The target is a DUF4325 domain-containing protein from Actinomycetes, and the sequence used here may be a single domain of it.

Target sequence: MGDRHVFEDSQDERGSRRYADAYLDGDGRLVLSIHDLGPVVEDFFGCFEYESFTTFSVEQTTRLRADLGEDLIAAIGERFASQRELAEYAAALVGSGEHWSRAGD

The site spans helical residues, including Phe44 and Phe45, a sheet surface bearing Arg18, Asp36 and Tyr50, and a strand from Glu98 to Arg102 with its flanking loops. The binder is a 126-residue nanobody.

Starting design: QVQLQESGGGLVQAGGSLRLSCAASGRTRGIIAYGWYRQAPGKEREFVATIDYNGITEYADSVKGRFTISRDNAKNTVYLQMNSLKPEDTAVYYCAATLNGGLLVNLRRESAYDYWGQGTQVTVSS

The two are predicted to dock like this:
Amino acid sequence: MGDRHVFEDSQDERGSRRYADAYLDGDGRLVLSIHDLGPVVEDFFGCFEYESFTTFSVEQTTRLRADLGEDLIAAIGERFASQRELAEYAAALVGSGEHWSRAGD
Amino acid sequence: QVQLQESGGGLVQAGGSLRLSCAASGRTRGIIAYGWYRQAPGKEREFVATIDYNGITEYADSVKGRFTISRDNAKNTVYLQMNSLKPEDTAVYYCAATLNGGLLVNLRRESAYDYWGQGTQVTVSS
Repeated sequence: MGDRHVFEDSQDERGSRRYADAYLDGDGRLVLSIHDLGPVVEDFFGCFEYESFTTFSVEQTTRLRADLGEDLIAAIGERFASQRELAEYAAALVGSGEHWSRAGD
Repeated sequence: QVQLQESGGGLVQAGGSLRLSCAASGRTRGIIAYGWYRQAPGKEREFVATIDYNGITEYADSVKGRFTISRDNAKNTVYLQMNSLKPEDTAVYYCAATLNGGLLVNLRRESAYDYWGQGTQVTVSS
């Protein structure tokens, strides 16, 4: 596990949680992830967890590092207030990442 | 079973705009994502746009900046706003939806989508 920056780790009054972050995976790719847990997911999907991942290629990540700084995760944490801001900036600069999702137990 | 019905297609001059709608009915609980695809005569069906449960969107490069996908969860409806239309946008546009199967799926891929509408024709004249 490399460095990660947490944009959100919140919980509502019913116990539903959202966790949103950015990190480098084992192949050196920038990943933006969202995990929604608990009653809100259960109401909509009938299961406990929804998660999604936007994965930038090694080439896209290298171009982002060249633009934002050698310590990419630290630079992301200093510059962007939300994962959405980061995602929009990155897509405009290096193109869309691949978006994956699932809901499940 | 989910049924999808597209509407809003038609004939429009180049540079014009259209808004497509797709109404979902049946077992619409648990739809992870909606997508729009299009197929021109003699060509393979191609990805246009997708929107997931959280409102995260993805667009084909050819439409980015001109098309906007959105969803109205209260109405179980997804929209495609198409601006600055070109003759190359002429195609049958299909709405698609995917339900949760417990597996991680790539929402850009046609194989991610289990349910499809009948399509609506969009014709852009020069």

Its CDR1 loop lies by the two phenylalanines, CDR2 faces the sheet, and CDR3 runs along the strand. All structures and binding changes described here come from computer prediction, with nothing measured in the lab. Each variant is compared with the parent, meaning the best design so far. Numbering is sequential along each chain and follows no antibody scheme, and residues are the binder's unless assigned to the target.

Val105Gly, in CDR3, is predicted to destabilize the complex severely. The parent's valine makes a backbone-to-backbone hydrogen bond with target Ser101, whereas the variant cannot be placed reliably on the target. Glycine could form the same bond, so the likely loss is the preference of a β-branched residue for an extended backbone. Val105 stays.

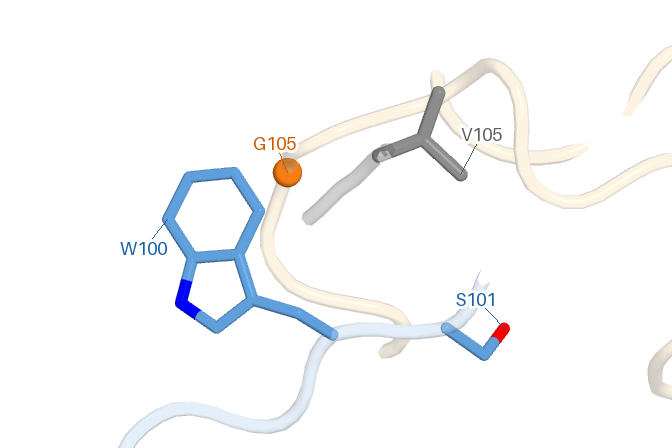
Val105Gly beside target Trp100 and Ser101, with the old side chain in gray, the new residue in orange and the target's residues in blue. The close-ups each come from a single predicted structure, whose polar contacts are dashed; the discussion ignores those that don't recur across predictions.

Pairing Asn54Asp in CDR2 with Leu104Tyr in CDR3 leaves predicted binding about the same. Position 54 trades hydrogen bonds with target Arg18 and Asp36 for bonds with target Tyr50 and Ser52. Tyr104 gives up the leucine's packing against target Trp100 and Ser101, remains against target Phe53 and Arg102, and hydrogen bonds to target Glu51 and Arg102. These exchanges may balance, and neither mutation is kept.

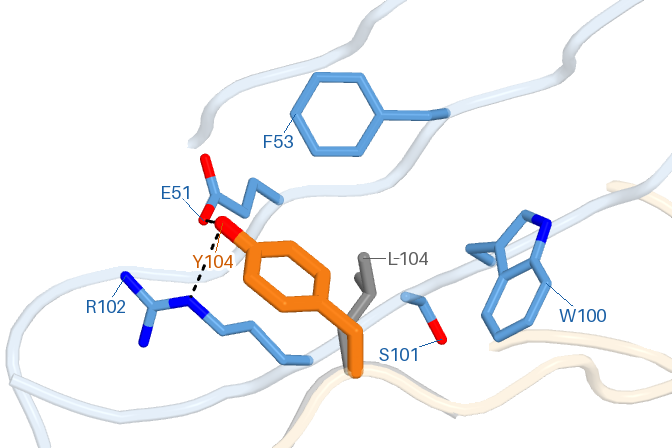
Leu104Tyr among target Glu51, Phe53, Trp100, Ser101 and Arg102.

With Tyr53Leu in CDR2 and Gly102Asp in CDR3, predicted binding is much weaker. In the parent, Tyr53 nests among target Phe44, Phe45 and Tyr50, while the Gly102 backbone hydrogen bonds to target Arg102. The variant has no dependable binding geometry. Removing the aromatic ring, constraining the loop or both could be responsible, and the pair is dropped.

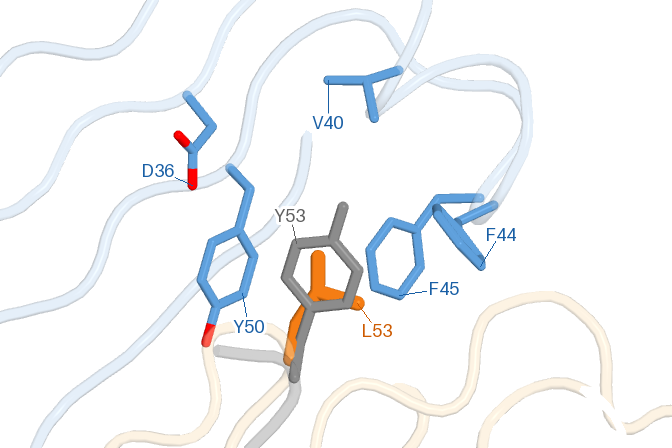
Tyr53Leu with target Asp36, Val40, Phe44, Phe45 and Tyr50.

The CDR3 mutation Leu103Arg makes no appreciable difference to predicted binding. Leucine and arginine alike only graze target Ser101 and Arg102, which probably explains why such a large chemical change is tolerated. A hydrogen bond appears between framework Lys64 and target Ser96 without evident benefit, and the parent keeps Leu103.

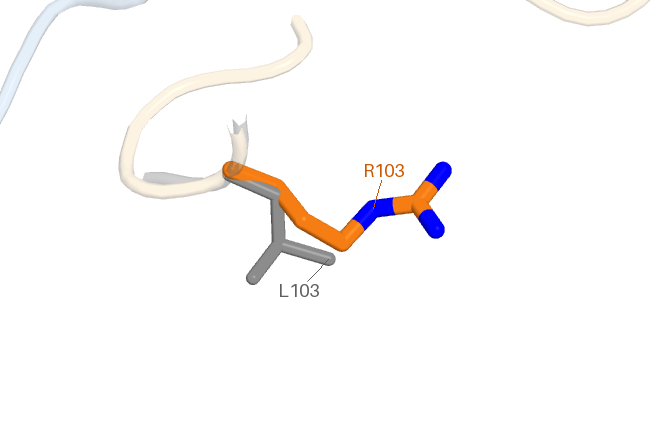
Leu103Arg, with no target residue near enough to be drawn.

Asp52Leu in CDR2 together with Leu107Phe in CDR3 is predicted to weaken binding greatly. The parent's Asp52 hydrogen bonds to target Tyr50 and His99, and Leu107 both rests against that histidine and pairs with its backbone. No convincing complex emerges for the variant. Leucine cannot replace the aspartate's polar bonds, and phenylalanine may crowd the histidine, but the two effects cannot be separated. Both mutations are discarded.

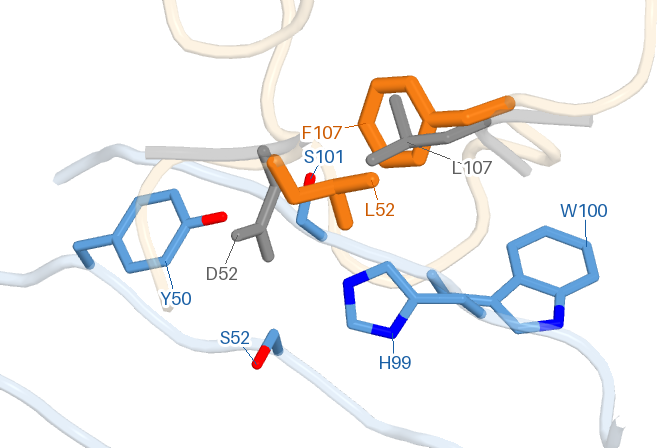
Asp52Leu and Leu107Phe laid onto the parent's pose, near target Tyr50, Ser52, His99 and Trp100.

The modelled interface deteriorates when CDR1 carries Gly30Phe and Ile32Thr. Phe30 leans on target Phe45 but lacks the glycine's backbone hydrogen bond with target Phe44. Thr32 still touches target Phe45 and Tyr50, yet no longer reaches target Arg102 as isoleucine does. Either the missing bond or the smaller, more polar side chain could account for the decline, and the parent stands.

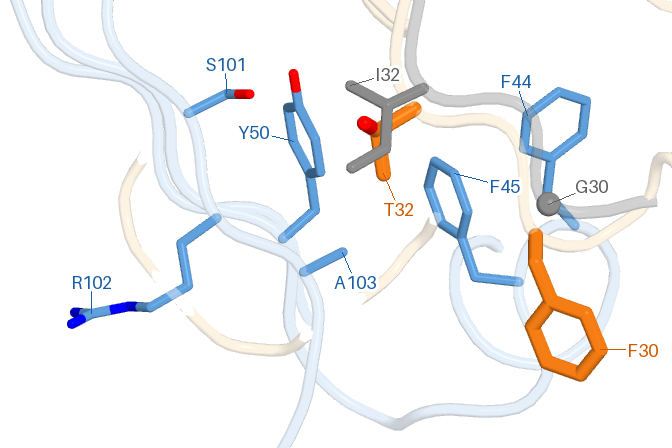
Gly30Phe and Ile32Thr near target Phe44, Phe45, Tyr50 and Arg102.

Arg108Gln, in CDR3, is predicted to stabilize the complex substantially. The arginine has no persistent partner on the target, whereas glutamine hydrogen bonds to the backbone of target Gly97 and His99. Its shorter, neutral amide can both donate and accept hydrogen bonds, which appears to suit this exposed main chain. Elsewhere in the loop, Asn100 gains a bond to the backbone of target Ser101 and contact with target Arg102. This variant becomes the parent.

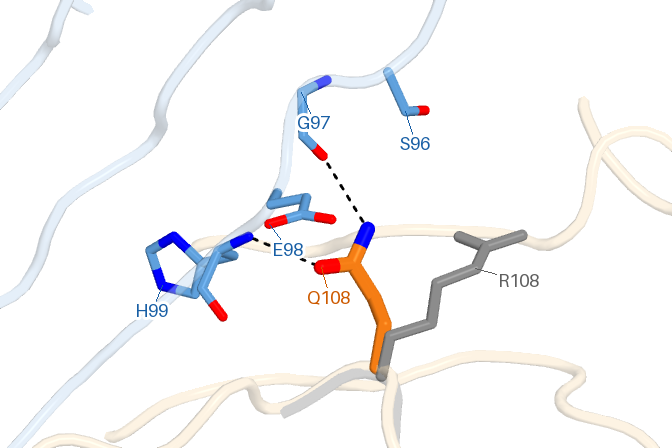
Arg108Gln alongside target Ser96, Gly97, Glu98 and His99.

Predicted binding is weaker with Asn54His in CDR2. Asparagine bridges target Arg18 and Asp36. Histidine keeps the bond to the aspartate, adds one to target Ser52 and presses against target Ile34 and Tyr50, but loses the arginine. The earlier variant containing Asp54 also lacks that bond at no net cost, so the ring's bulk may be part of the problem. Asn54 is retained.

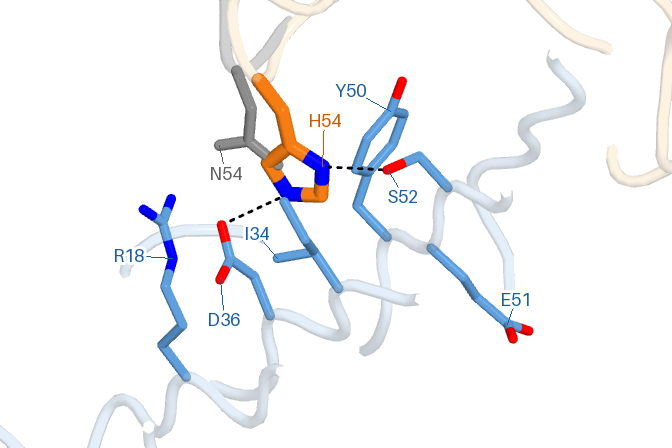
Asn54His among target Arg18, Ile34, Asp36, Tyr50 and Ser52.

Gly102Asn, in CDR3, is predicted to weaken binding sharply. The nanobody adopts a different pose, in which residue 102 no longer bonds through its backbone to target Arg102 and instead bonds to and lies against target His99. A side chain here may disfavor the loop shape that the parent's pose requires. The mutation is not kept.

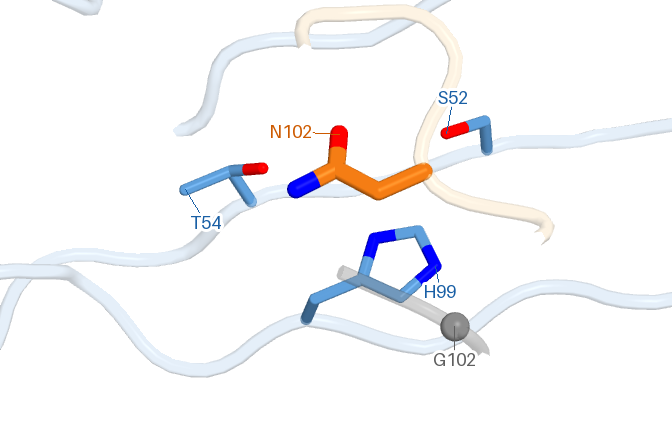
Gly102Asn with the parent laid onto the variant's pose, near target Ser52, Thr54 and His99.

At the same position, Gly102Leu is predicted to destabilize the complex, though less than asparagine. The backbone bond to target Arg102 survives, so the direct contact does not explain the result. Nearby, Asn100 shifts from target Ser101 and Arg102 toward target Phe45 and Ala103, hinting at a reshaped loop. The substitutions tried here are all consistent with a need for glycine's small size or flexibility, and Gly102 stays.

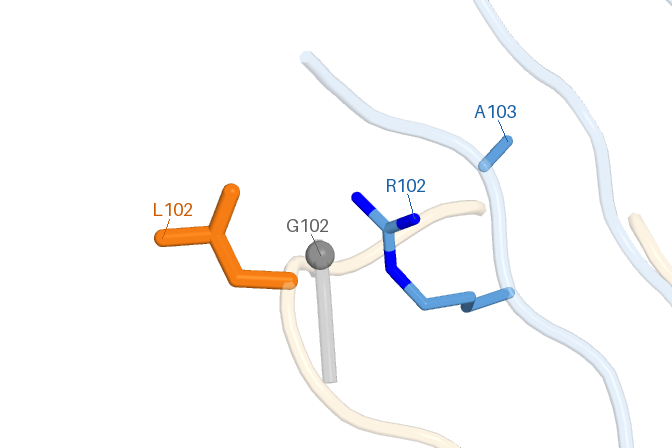
Gly102Leu next to target Arg102 and Ala103.

With Gln108Tyr in CDR3, the modelled interface deteriorates. Tyrosine keeps the hydrogen bond to the backbone of target Gly97 and lies against target Gly97 and Glu98, but misses the backbone of target His99. Asn100 also loses its hold on target Ser101 and Arg102. The ring's packing seems a poor substitute for the amide's paired bonds, so the parent keeps glutamine.

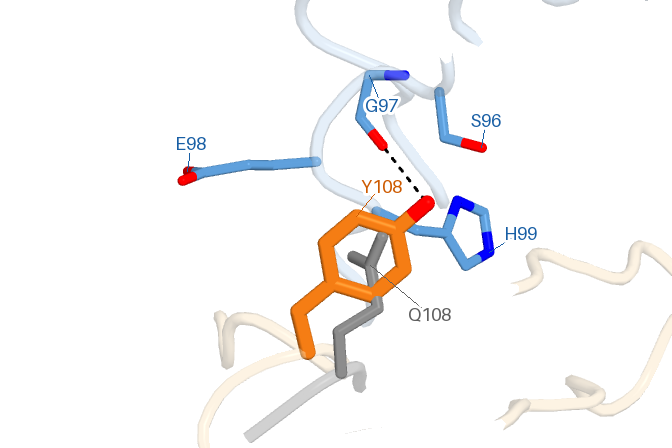
Gln108Tyr beside target Ser96, Gly97, Glu98 and His99.

Combining Ile31Val in CDR1 with Gln108Tyr is predicted to weaken binding. Either residue at position 31 only brushes target Phe44 and Phe45. Tyr108 now rests on target Glu98 and His99 with neither of the glutamine's hydrogen bonds. Since the tyrosine is unfavorable alone, it is the likelier cause, and neither mutation goes forward.

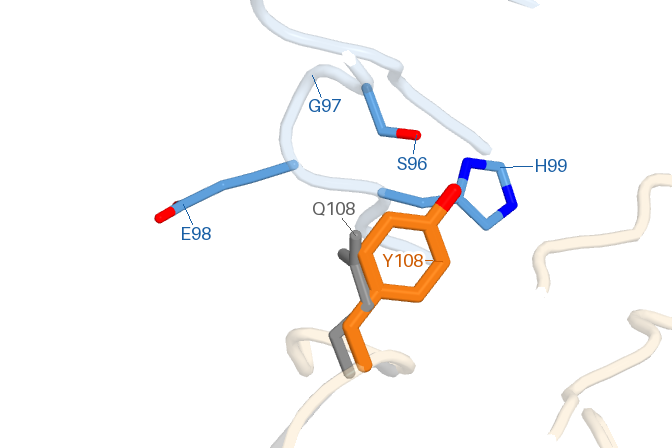
Gln108Tyr in the double variant, with target Ser96, Gly97, Glu98 and His99.

Leu104Arg, in CDR3, is predicted to destabilize the complex. Leucine covers target Phe53, Trp100, Ser101 and Arg102. Arginine forms a salt bridge with target Glu51 but leaves the tryptophan and serine, and the backbone bond from Gly102 moves from target Arg102 to target Ala103. The earlier variant containing Tyr104 sheds the same packing without a net penalty, so the added cost may come from placing a positive charge against target Phe53 and Arg102. Leu104 remains.

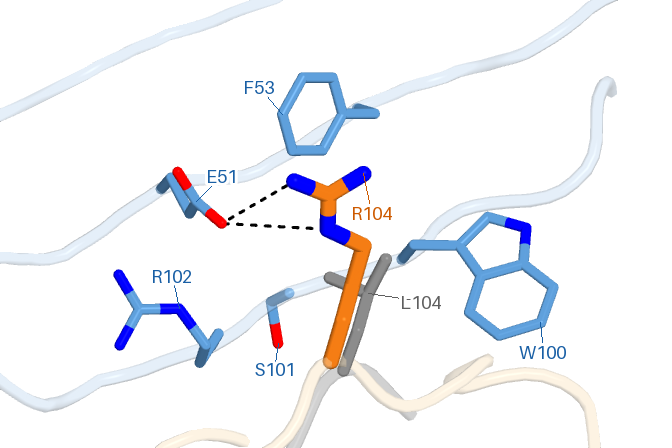
Leu104Arg among target Glu51, Phe53, Trp100, Ser101 and Arg102.

Predicted binding is essentially unchanged by Asn106Tyr in CDR3. Both side chains lie against target Trp100, and tyrosine also reaches target Glu98, while Ile32 loses a contact with target Ala103. The position seems to have room for a ring without rewarding it, and the mutation is set aside.

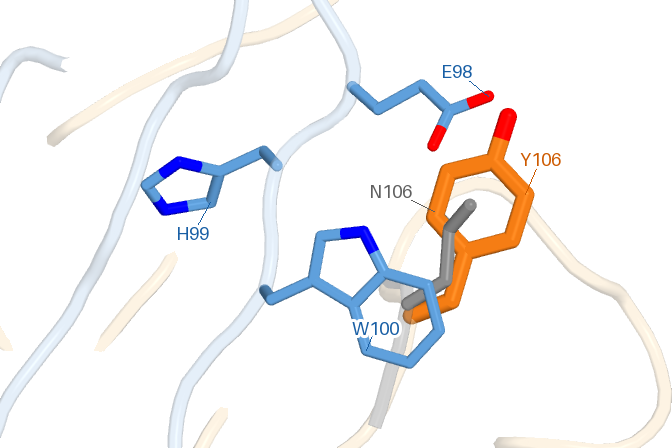
Asn106Tyr by target Glu98, His99 and Trp100.

Glu58Val, in CDR2, is predicted to strengthen binding. Glutamate hydrogen bonds to target Ser96 and touches target His99. Valine keeps only the histidine contact, and Leu107 stops packing against that residue, so the contacts alone do not explain the gain. One possibility is that a small neutral side chain is easier to bury than a carboxylate against this acidic target. The new parent carries both Val58 and Gln108.

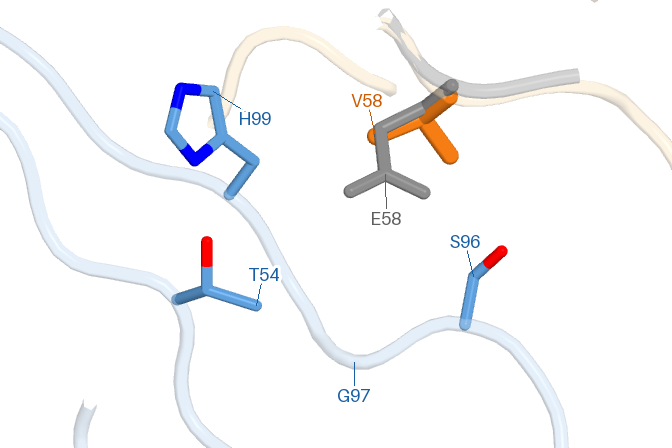
Glu58Val near target Thr54, Ser96, Gly97 and His99.

With Ile32Gln in CDR1, the modelled interface deteriorates severely. Isoleucine spans target Phe45, Tyr50, Arg102 and Ala103, whereas glutamine touches only the phenylalanine. Asp52 also loses its bond to target Tyr50, Leu104 its packing against target Arg102, and Lys64 its bond to target Ser96. A branched hydrophobic residue here probably helps seat the neighboring loops as well as its own. Ile32 is retained.

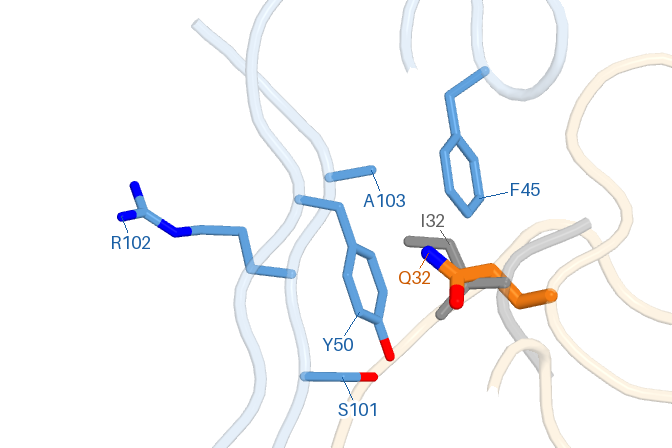
Ile32Gln among target Phe45, Tyr50, Arg102 and Ala103.

Tyr53Leu on its own is predicted to weaken binding greatly. The leucine in CDR2 still meets target Phe45 and Tyr50 but loses the tyrosine's contact with target Phe44, and Ile32 comes away from target Arg102. This aromatic cluster appears to need a broad ring to fill it. The mutation may therefore explain much of the earlier result with Gly102Asp, although the parent differs. Tyr53 stays.

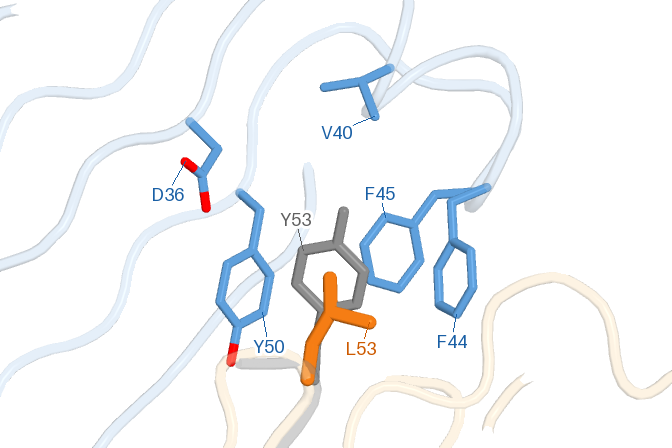
Tyr53Leu as a single mutation, facing target Val40, Phe44, Phe45 and Tyr50.

Predicted binding is far weaker with Arg29Leu in CDR1 and Asp52Tyr in CDR2. In the parent, Arg29 hydrogen bonds to the backbone of target Glu42, and Asp52 to target Tyr50 and His99. The variant settles into no reliable pose. Both variants that replace Asp52 with a larger, uncharged residue end this way, which suggests the aspartate matters, though neither isolates it. The parent is unchanged.

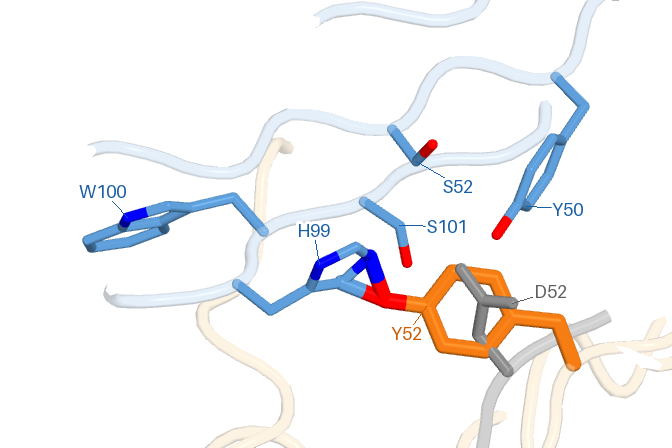
Asp52Tyr with target Tyr50, Ser52, His99, Trp100 and Ser101.

With Thr98Leu and Asn100Pro, both in CDR3, the modelled interface improves. Position 98 makes no lasting contact with the target before or after. Pro100 gives up the asparagine's bond to the backbone of target Ser101 and its contact with target Arg102, and sits against target Phe45 and Ala103 instead. Gly101 gains a backbone pairing with target Ala103 and Asn106 a bond to target Glu98, while Ile32 parts from target Arg102 and Lys64 from target Ser96. Proline may fix a favorable turn and leucine may support the loop internally, but neither can be credited separately. Both are kept.

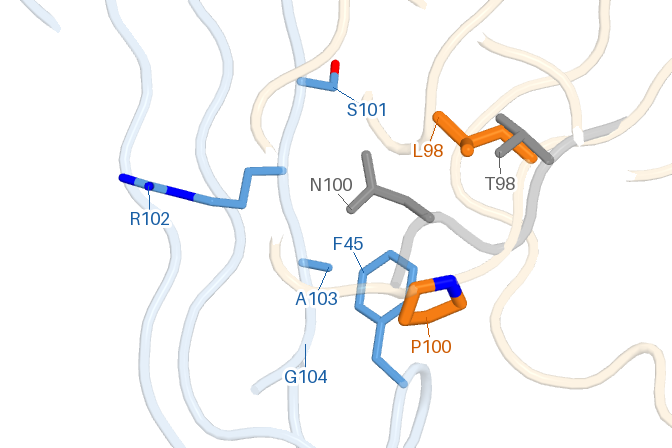
Thr98Leu and Asn100Pro with target Phe45, Ser101, Arg102 and Ala103.

The best design overall carries Glu58Val, Thr98Leu, Asn100Pro and Arg108Gln. Its predicted binding is much stronger than that of the starting design, and its interface is modelled with confidence.

Final design: QVQLQESGGGLVQAGGSLRLSCAASGRTRGIIAYGWYRQAPGKEREFVATIDYNGITVYADSVKGRFTISRDNAKNTVYLQMNSLKPEDTAVYYCAALLPGGLLVNLQRESAYDYWGQGTQVTVSS

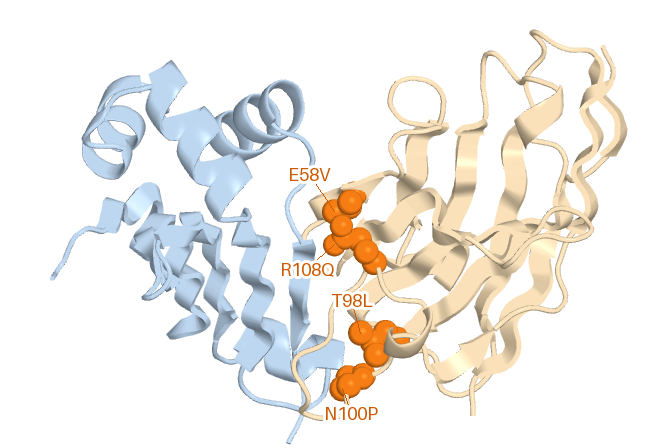
The whole final complex, with the target in pale blue, the binder in pale orange and the side chains that differ from the start as orange spheres.

The predictions favor a binder that follows the target's backbone from Gly97 to Ala103. Val105 and Leu107 pair with target Ser101 and His99, Gly101 and Gly102 pair with target Ala103, and a glutamine at 108 bonds to the main chain of target Gly97 and His99. They also favor close nonpolar packing on the target's aromatic residues, with a tyrosine ring at 53 against target Phe44, Phe45 and Tyr50, isoleucine at 32 against target Phe45, and leucine at 104 over target Phe53 and Trp100. Short polar side chains appear to suit the sheet, where Asp52 links target Tyr50 and His99 and Asn54 links target Arg18 and Asp36. Valine is preferred to glutamate at 58, and Leu98 and Pro100 are favored as a pair.

Positions 103 and 106 each tolerate the one substitution tried. The predictions argue against glycine at 105, a side chain at 102, glutamine at 32, leucine at 53, histidine at 54, arginine at 104, arginine or tyrosine at 108, and probably bulky residues at 52. An added salt bridge or aromatic contact tends to bring no predicted gain at this site when it displaces existing packing or hydrogen bonds to the target's backbone.